An aspartate on a loop of the target, a bacterial xylose isomerase, lay where all three binding loops (CDRs) of a 126-residue nanobody converged. Together with a glutamate on the adjoining helix, it formed an acidic patch suited to hydrogen-bond donors.

Target sequence: MHYPPIPDPLKIAEMNAKLGKHDLSISAHGVQSFTKDHQKNKAFFEFAKKAGIRNISANPENDSFESLNRLVAEYDIRIAIHNHGPGALYDAPLDALKAVAGFDKRIGFCADLGHYIRSGVDPVEVIYQLADRLYGVHLKDFAEQKKKTEGVIIGRGHLDVEGVFKALKKIGFPADGALSLEYEENPKDPMEDIRTCLNVAAEAAQRAARS

Starting nanobody: QVQLQESGGGLVQPGGSLRLSCAASGFNFEIFSMYWVRQAPEKGLEWVSTITSGGKFTYYKDSVKGRFTVSRDNAKNTLYLQMNSLKPEDAAQYYCAKSYPLYLRLSENNPEDLYRGQGTQVTVSS

Folding the sequences together gives this model.
């Protein structure tokens, strides 16, 4: 599971306030599993409601969707499906959208942009393809467009960071959508690199807003 | 209705230059990566170049790197290919194309999977 280390809570609050103008936050949540067990699923939605969570990052089991379909409507909370392994529903964005088309609109996706870079695919195009149900984006960049490659500070590789923010603006990405940074390099002291990534994102978002 | 209309082809001597244009309509041009592909007589479609939706990254077939430049103007819904130092082996029908499905690879694509226009002929007389 590829989430950045959680920084000092006071520094997270400072960074979130700075990034709030650009619809970006650092996520501290893991990806939630959901099963056919409606009572367990409901208990998590109760927790999410009390915690003020608007978008649940999730990797639900195939038989959970009837339960989730009721819960997203009942609680007015979105699911952003984030796939961490083989057999993902969003393996092709159009197929992912077809798979959930019969469910409440609050069942949607989180796009892991680093995955698309390593697949040689334009991450900005994927944002546009998922527009109708995109509720989360993980910003991550890589040095090369291949399966084995190193992570880099966003904007220093193959991620068009300004293009991402222009696309999010154009599709009407929700103001309360989940926009997160994923940075897994320099594990001993990642905070300076994370701050640099956040500055890059803020500047790119400002340029996209002025276009 | 998607339309891609290529222009700017013609007859040129070896070493010469041409600038191809592609006027796009009937779809939201700026959200797609765009492609140039070509077909010489009795040959299959060949990928030439790709440009990302925002125009930040460009990719080229090795045999045209340094001689061809792809660009786009999203305000005018237009794709361009500047072709310099043309060789007889560059003679072909050139097509402007877009992905379908939208997430095709940016390089080394299978050109048969692309939606393409009618093309414009480039002839290089030896």
């Amino acid at each position: 599971m590829h989430y950045p280390p959680i920084p000092d809570p006071l520094k997270i609050a400072e960074m979130n306030a700075k990034l709030g103008k650009h619809d970006l936050s650092i996520s501290a949540h893991g990806v939630q599993s959901f099963t056919k067990d409606h009572q367990k699923n409901k208990a998590f939605f109760e927790f999410a409601k009390k915690a003020g969570i608007r978008n649940i990052s999730a990797n639900p089991e195939n038989d959970s969707f009837e339960s989730l379909n009721r819960l997203v409507a009942e609680y007015d909370i979105r699911i952003a499906i984030h796939n961490h392994g083989p057999g993902a529903l969003y393996d092709a964005p159009l197929d992912a959208l077809k798979a959930v088309a019969g469910f409440d609109k609050r069942i949607g996706f989180c796009a892991d942009l680093g995955h698309y870079i390593r697949s040689g695919v334009d991450p900005v195009e994927v944002i546009y393809q998922l527009a109708d149900r995109l509720y989360g984006v993980h910003l991550k960049d890589f040095a090369e467009q291949k399966k084995k490659t190193e992570g880099v500070i966003i904007g220093r590789g193959h991620l068009d960071v300004e293009g991402v923010f222009k696309a999010l603006k154009k599709i009407g990405f929700p103001a309360d959508g989940a926009l997160s940074l994923e940075y897994e390099e320099n594990p001993k002291d990642p905070m300076e690199d994370i701050r640099t990534c956040l500055n890059v994102a803020a500047e790119a978002a400002q340029r996209a807003a002025r276009s | 209705q998607v339309q891609l209309q290529e222009s700017g082809g013609g007859l040129v001597q070896p070493g010469g230059s041409l600038r191809l244009s592609c006027a796009a309509s009937g779809f939201n041009f700026e959200i797609f990566s765009m492609y140039w592909v070509r077909q010489a007589p009795e040959k299959g479609l060949e990928w030439v170049s790709t440009i990302t939706s925002g125009g930040k990254f460009t990719y080229y077939k090795d045999s045209v790197k340094g001689r061809f430049t792809v660009s786009r103007d999203n305000a005018k819904n237009t794709l361009y290919l500047q072709m310099n130092s043309l060789k007889p082996e560059d003679a072909a029908q050139y097509y402007c194309a877009k992905s379908y499905p939208l997430y095709l690879r940016l390089s080394e694509n299978n050109p048969e999977d692309l939606y393409r226009g009618q093309g414009t002929q480039v002839t290089v007389s030896s």

All structures and binding outcomes were computed rather than measured. Each variant was compared with the baseline, the best design up to that point, and residues were numbered sequentially along each chain.

## Variant 1: I31R and R105L

Together, I31R and R105L were predicted to reduce affinity sharply. The binder's I31, in CDR1, had rested against target Y128, while its R105, in CDR3, had hydrogen-bonded to the backbone of target S119. A leucine side chain cannot make that bond, but no reliable complex emerged and neither substitution could be singled out.

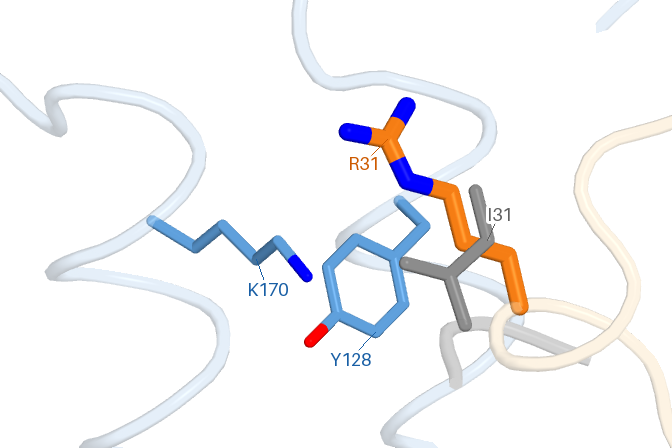
I31R is shown beside target Y128 and K170, with the old side chain gray, the new one orange and target residues blue. The close-ups each come from a single predicted structure, whose polar contacts are dashed; only those that persist from model to model count as bonds in the text.

## Variant 2: F32N

The computed effect of F32N in CDR1 was unfavorable for binding. Either side chain only grazed target E125. Elsewhere, binder L106 lost its backbone hydrogen bond with target G120 and its packing on D122, which apparently outweighed new contacts from binder F57 and Y59 to target G157 and H158.

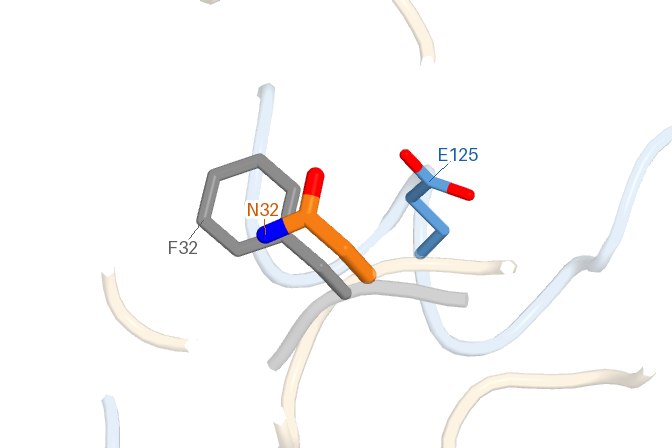
F32N is shown with target E125.

## Variant 3: T52G

For predicted binding, T52G in CDR2 was highly detrimental. The threonine had packed against target D122, the loop aspartate, and without it the nanobody could not be placed with confidence. Glycine probably both removed that support and loosened the CDR.

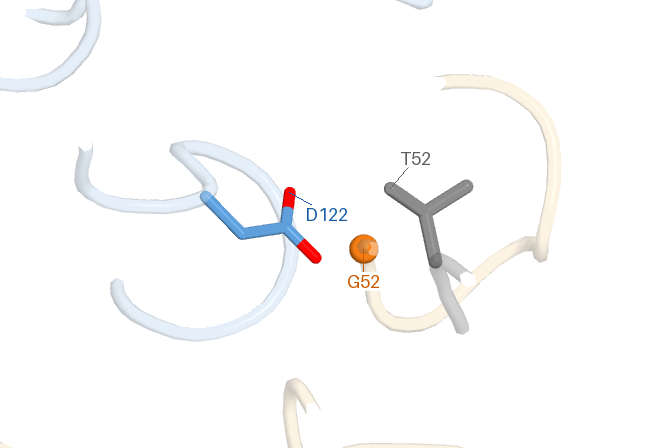
T52G is shown with target D122.

## Variant 4: T52E and P101L

Modelled affinity following T52E and P101L turned out far lower, with no dependable pose. Glutamate may have been repelled by target D122, where threonine had packed. However, the binder's P101 in CDR3, which only brushed target L94, could also have mattered for loop shape.

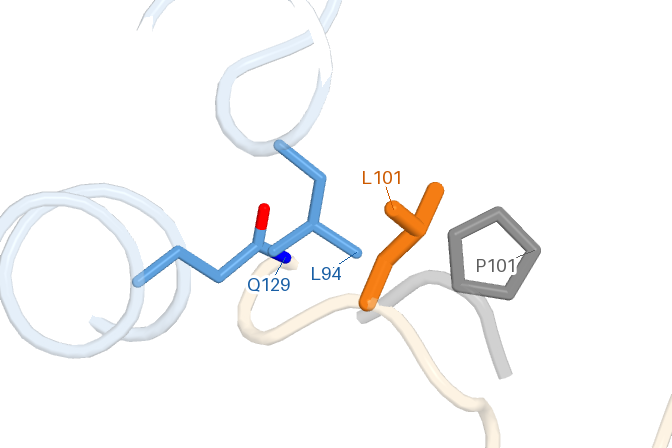
P101L is overlaid on the baseline pose near target L94 and Q129.

## Variant 5: S33M and R105Y

Following S33M and R105Y, the nanobody was expected to bind much less tightly, and its position became uncertain. Its S33, in CDR1, had hydrogen-bonded to target D122 and E125, a role methionine's side chain cannot fill. Tyrosine may also have failed to reproduce arginine's bond to target S119.

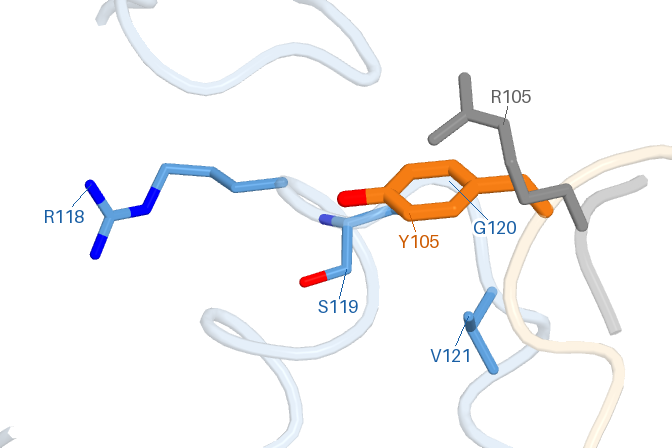
R105Y is overlaid on the baseline pose near target R118, S119, G120 and V121.

## Variant 6: S33E, F57Y and Y103R

The combination of S33E, F57Y and Y103R was predicted to reduce affinity greatly and gave no credible complex. Binder F57, in CDR2, had lain across target H158, L159 and D160, while binder Y103, in CDR3, had skimmed target D91 and A92. Placing glutamate against the acidic patch was a plausible cause, though not an isolated one.

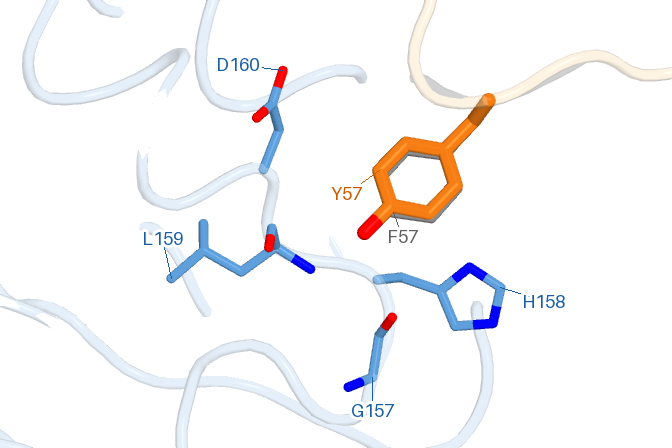
F57Y is overlaid on the baseline pose near target G157, H158, L159 and D160.

## Variant 7: I31P and Y103L

The modelled effect of I31P with Y103L was strongly unfavorable, leaving the binding mode unresolved. Proline may have distorted CDR1 where it met target Y128, while leucine removed an aromatic ring near target D91 and A92.

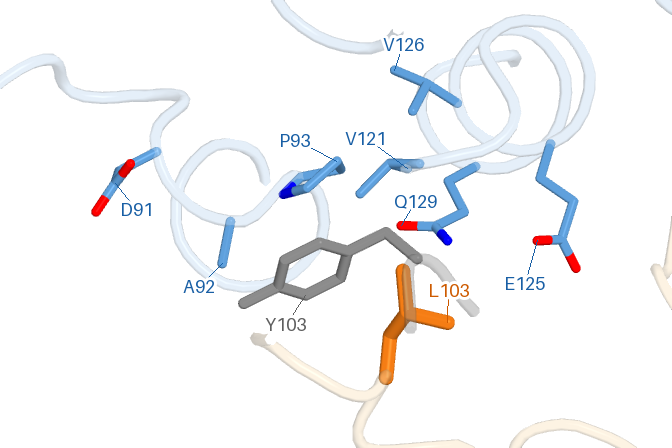
Y103L is overlaid on the baseline pose near target D91, A92, P93 and V121.

## Variant 8: T52A and P101L

For computed binding, T52A with P101L was severely detrimental, and no trustworthy pose was found. Alanine offered less surface than threonine to pack against target D122. Because P101L was again present, the loss could not be assigned to binder position 52 alone.

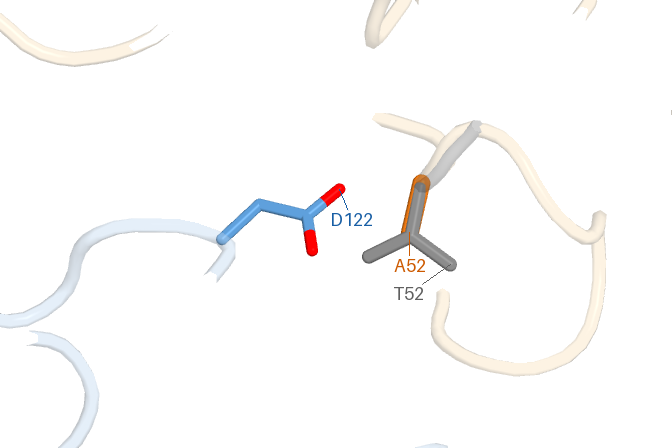
T52A is overlaid on the baseline pose beside target D122.

## Variant 9: F57G

Predicted affinity following F57G turned out far lower. Removing the ring that covered target H158, L159 and D160 left no well-defined complex, suggesting that this broad contact helped anchor CDR2. The starting design remained the baseline.

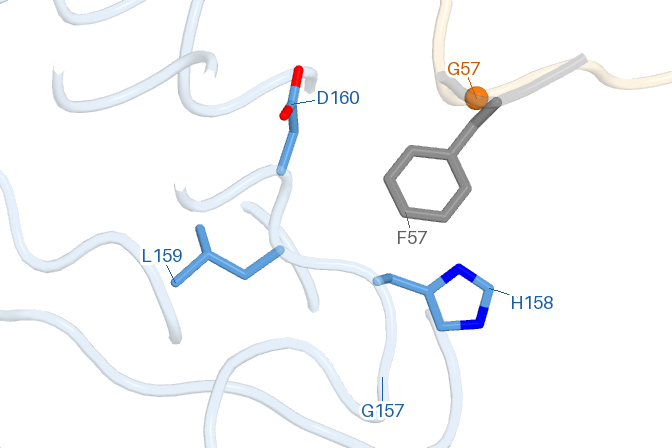
F57G is shown with target G157, H158, L159 and D160.

## Variant 10: S53T

Following S53T in CDR2, the nanobody was expected to bind more tightly. Serine had made only glancing contact with target D122 and V124, whereas threonine hydrogen-bonded to D122 through both backbone and side chain and packed against E125. Binder F57 also reached target G157. The added methyl group probably supplied packing while orienting the hydroxyl. S53T was carried forward.

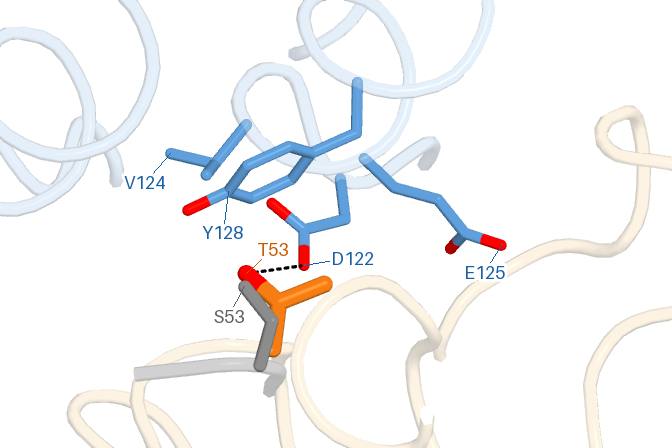
S53T is shown with target D122, V124, E125 and Y128.

## Variant 11: I31Y, S33T and L104I

Together, I31Y, S33T and L104I were predicted to enhance affinity. The larger tyrosine kept the contact with target Y128 and extended to K170, while threonine preserved serine's hydrogen bonds to the acidic patch. In CDR3, I104 stayed peripheral, lightly touching target G120 as well as V121, and binder Y103 gained packing on V121. The credit could not be divided, and all three substitutions entered the baseline.

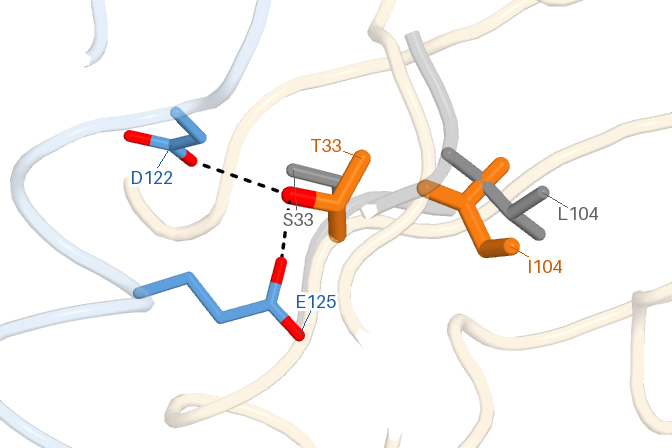
L104I and S33T are shown with target D122 and E125.

## Variant 12: T33Y, T52R and S99Y

The computed effect of T33Y, T52R and S99Y was strongly unfavorable, with no convincing placement. Binder T33 and T52 had met target D122, and binder T33 and S99, the latter in CDR3, had hydrogen-bonded to target E125. The bulky replacements probably crowded this patch, despite arginine's complementary charge.

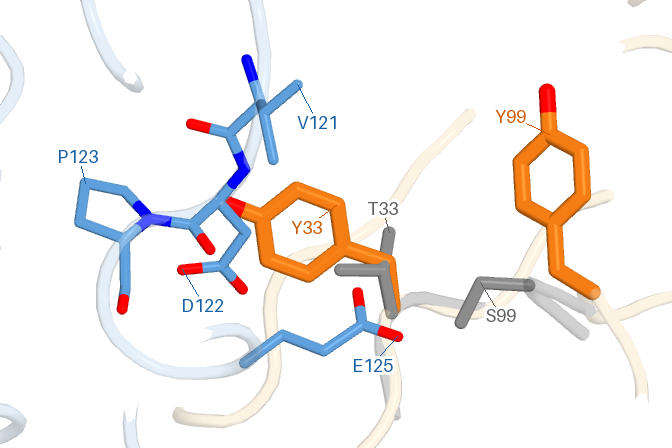
T33Y and S99Y are overlaid on the baseline pose near target V121, D122, P123 and E125.

## Variant 13: Y31I

For predicted binding, Y31I was highly detrimental. The ring that had met target Y128 and K170 was gone, and the pose became unreliable. Isoleucine had nevertheless served in earlier designs, so the need for tyrosine seemed to depend on the accompanying substitutions, in a way the contacts did not explain.

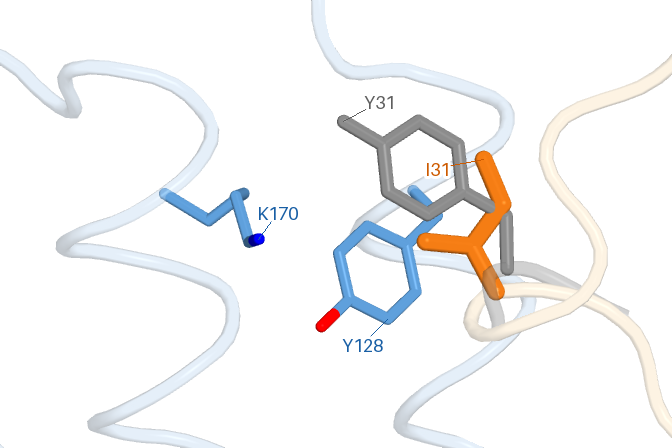
Y31I is overlaid on the baseline pose near target Y128 and K170.

## Variant 14: L102G and I104V

Modelled affinity following L102G and I104V in CDR3 turned out far higher. Binder L102 had lacked any consistent contact and glycine merely grazed target Q129, while valine stayed at the fringe of target V121. Between them, however, binder Y103 gained packing on target Y116, although binder T33 lost its backbone bond to target E125. Smaller neighbors may have let the ring settle more fully. Both substitutions were carried forward.

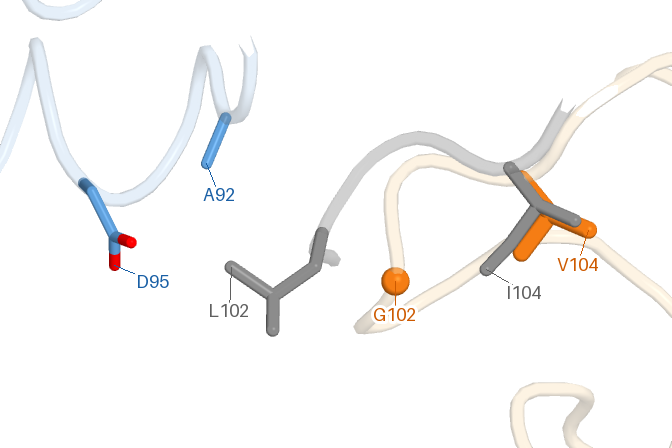
L102G and I104V are shown with target A92 and D95.

## Variant 15: T53N and Y103S

Following T53N and Y103S, the nanobody was expected to bind much less tightly and could not be reliably positioned. Its T53 had made a backbone bond to target D122 and packed on E125, while its Y103 had by now spread across target D91, A92, P93, Y116 and V121. Disturbing either region could have contributed.

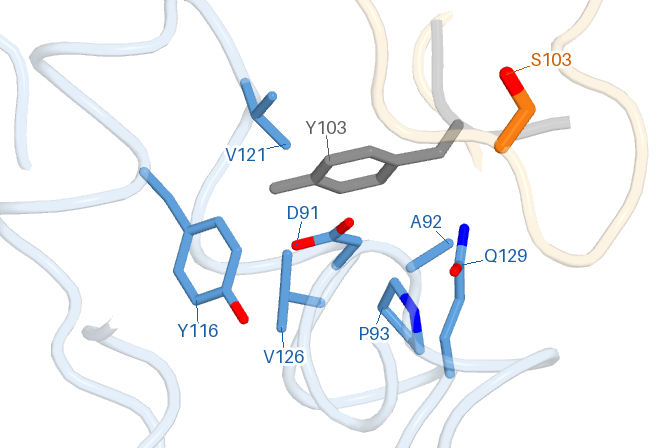
Y103S is shown with target D91, A92, P93, Y116 and V121.

## Variant 16: Y103S

Y103S alone was predicted to reduce affinity. Serine gave up the ring's packing and only brushed target Q129. Hydrogen bonds from binder T33, R105 and L106 to target D122, S119 and G120, respectively, also disappeared, and contacts regained by binder Y31, T33 and T53 apparently did not compensate. The loss was smaller than in the preceding variant, implying that T53N had added harm there.

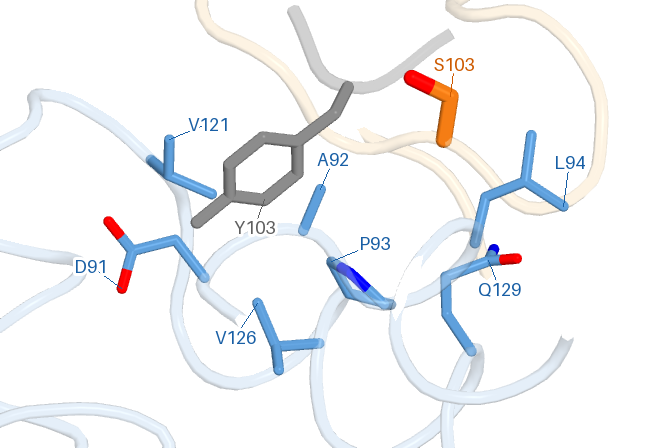
Y103S is shown with target D91, A92, P93, V121 and Q129.

## What the target favored

Variant 14 was the best design overall, with a confidently modelled interface and far better predicted binding than the start. It differed from the starting nanobody by I31Y, S33T, S53T, L102G and L104V.

Final nanobody: QVQLQESGGGLVQPGGSLRLSCAASGFNFEYFTMYWVRQAPEKGLEWVSTITTGGKFTYYKDSVKGRFTVSRDNAKNTLYLQMNSLKPEDAAQYYCAKSYPGYVRLSENNPEDLYRGQGTQVTVSS

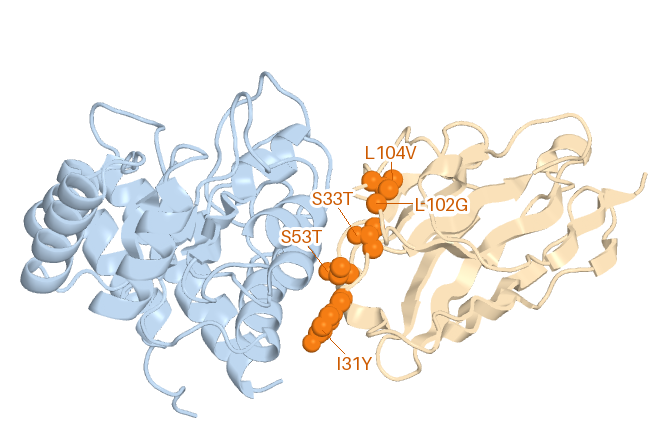
The final complex is shown with the target pale blue, the binder pale orange and the side chains that differ from the start as orange spheres.

The predictions favored small hydroxyl-bearing side chains around target D122 and E125, supplied by binder T33, T52, T53 and S99. Around this polar center they favored aromatic packing: binder Y31 on target Y128, binder F57 across target H158 to D160, and binder Y103, flanked by small residues, against target D91 to P93, Y116 and V121. The interface also retained a salt bridge from binder E30 to target K170, and hydrogen bonds from binder Y59, R105 and L106 to target Q145 and the backbones of S119 and G120.

Single substitutions argued against removing the binder's rings at positions 31, 32, 57 and 103, or its side chain at 52. Less directly, since the evidence came from combined substitutions, the predictions also disfavored bulk or negative charge facing the acidic patch.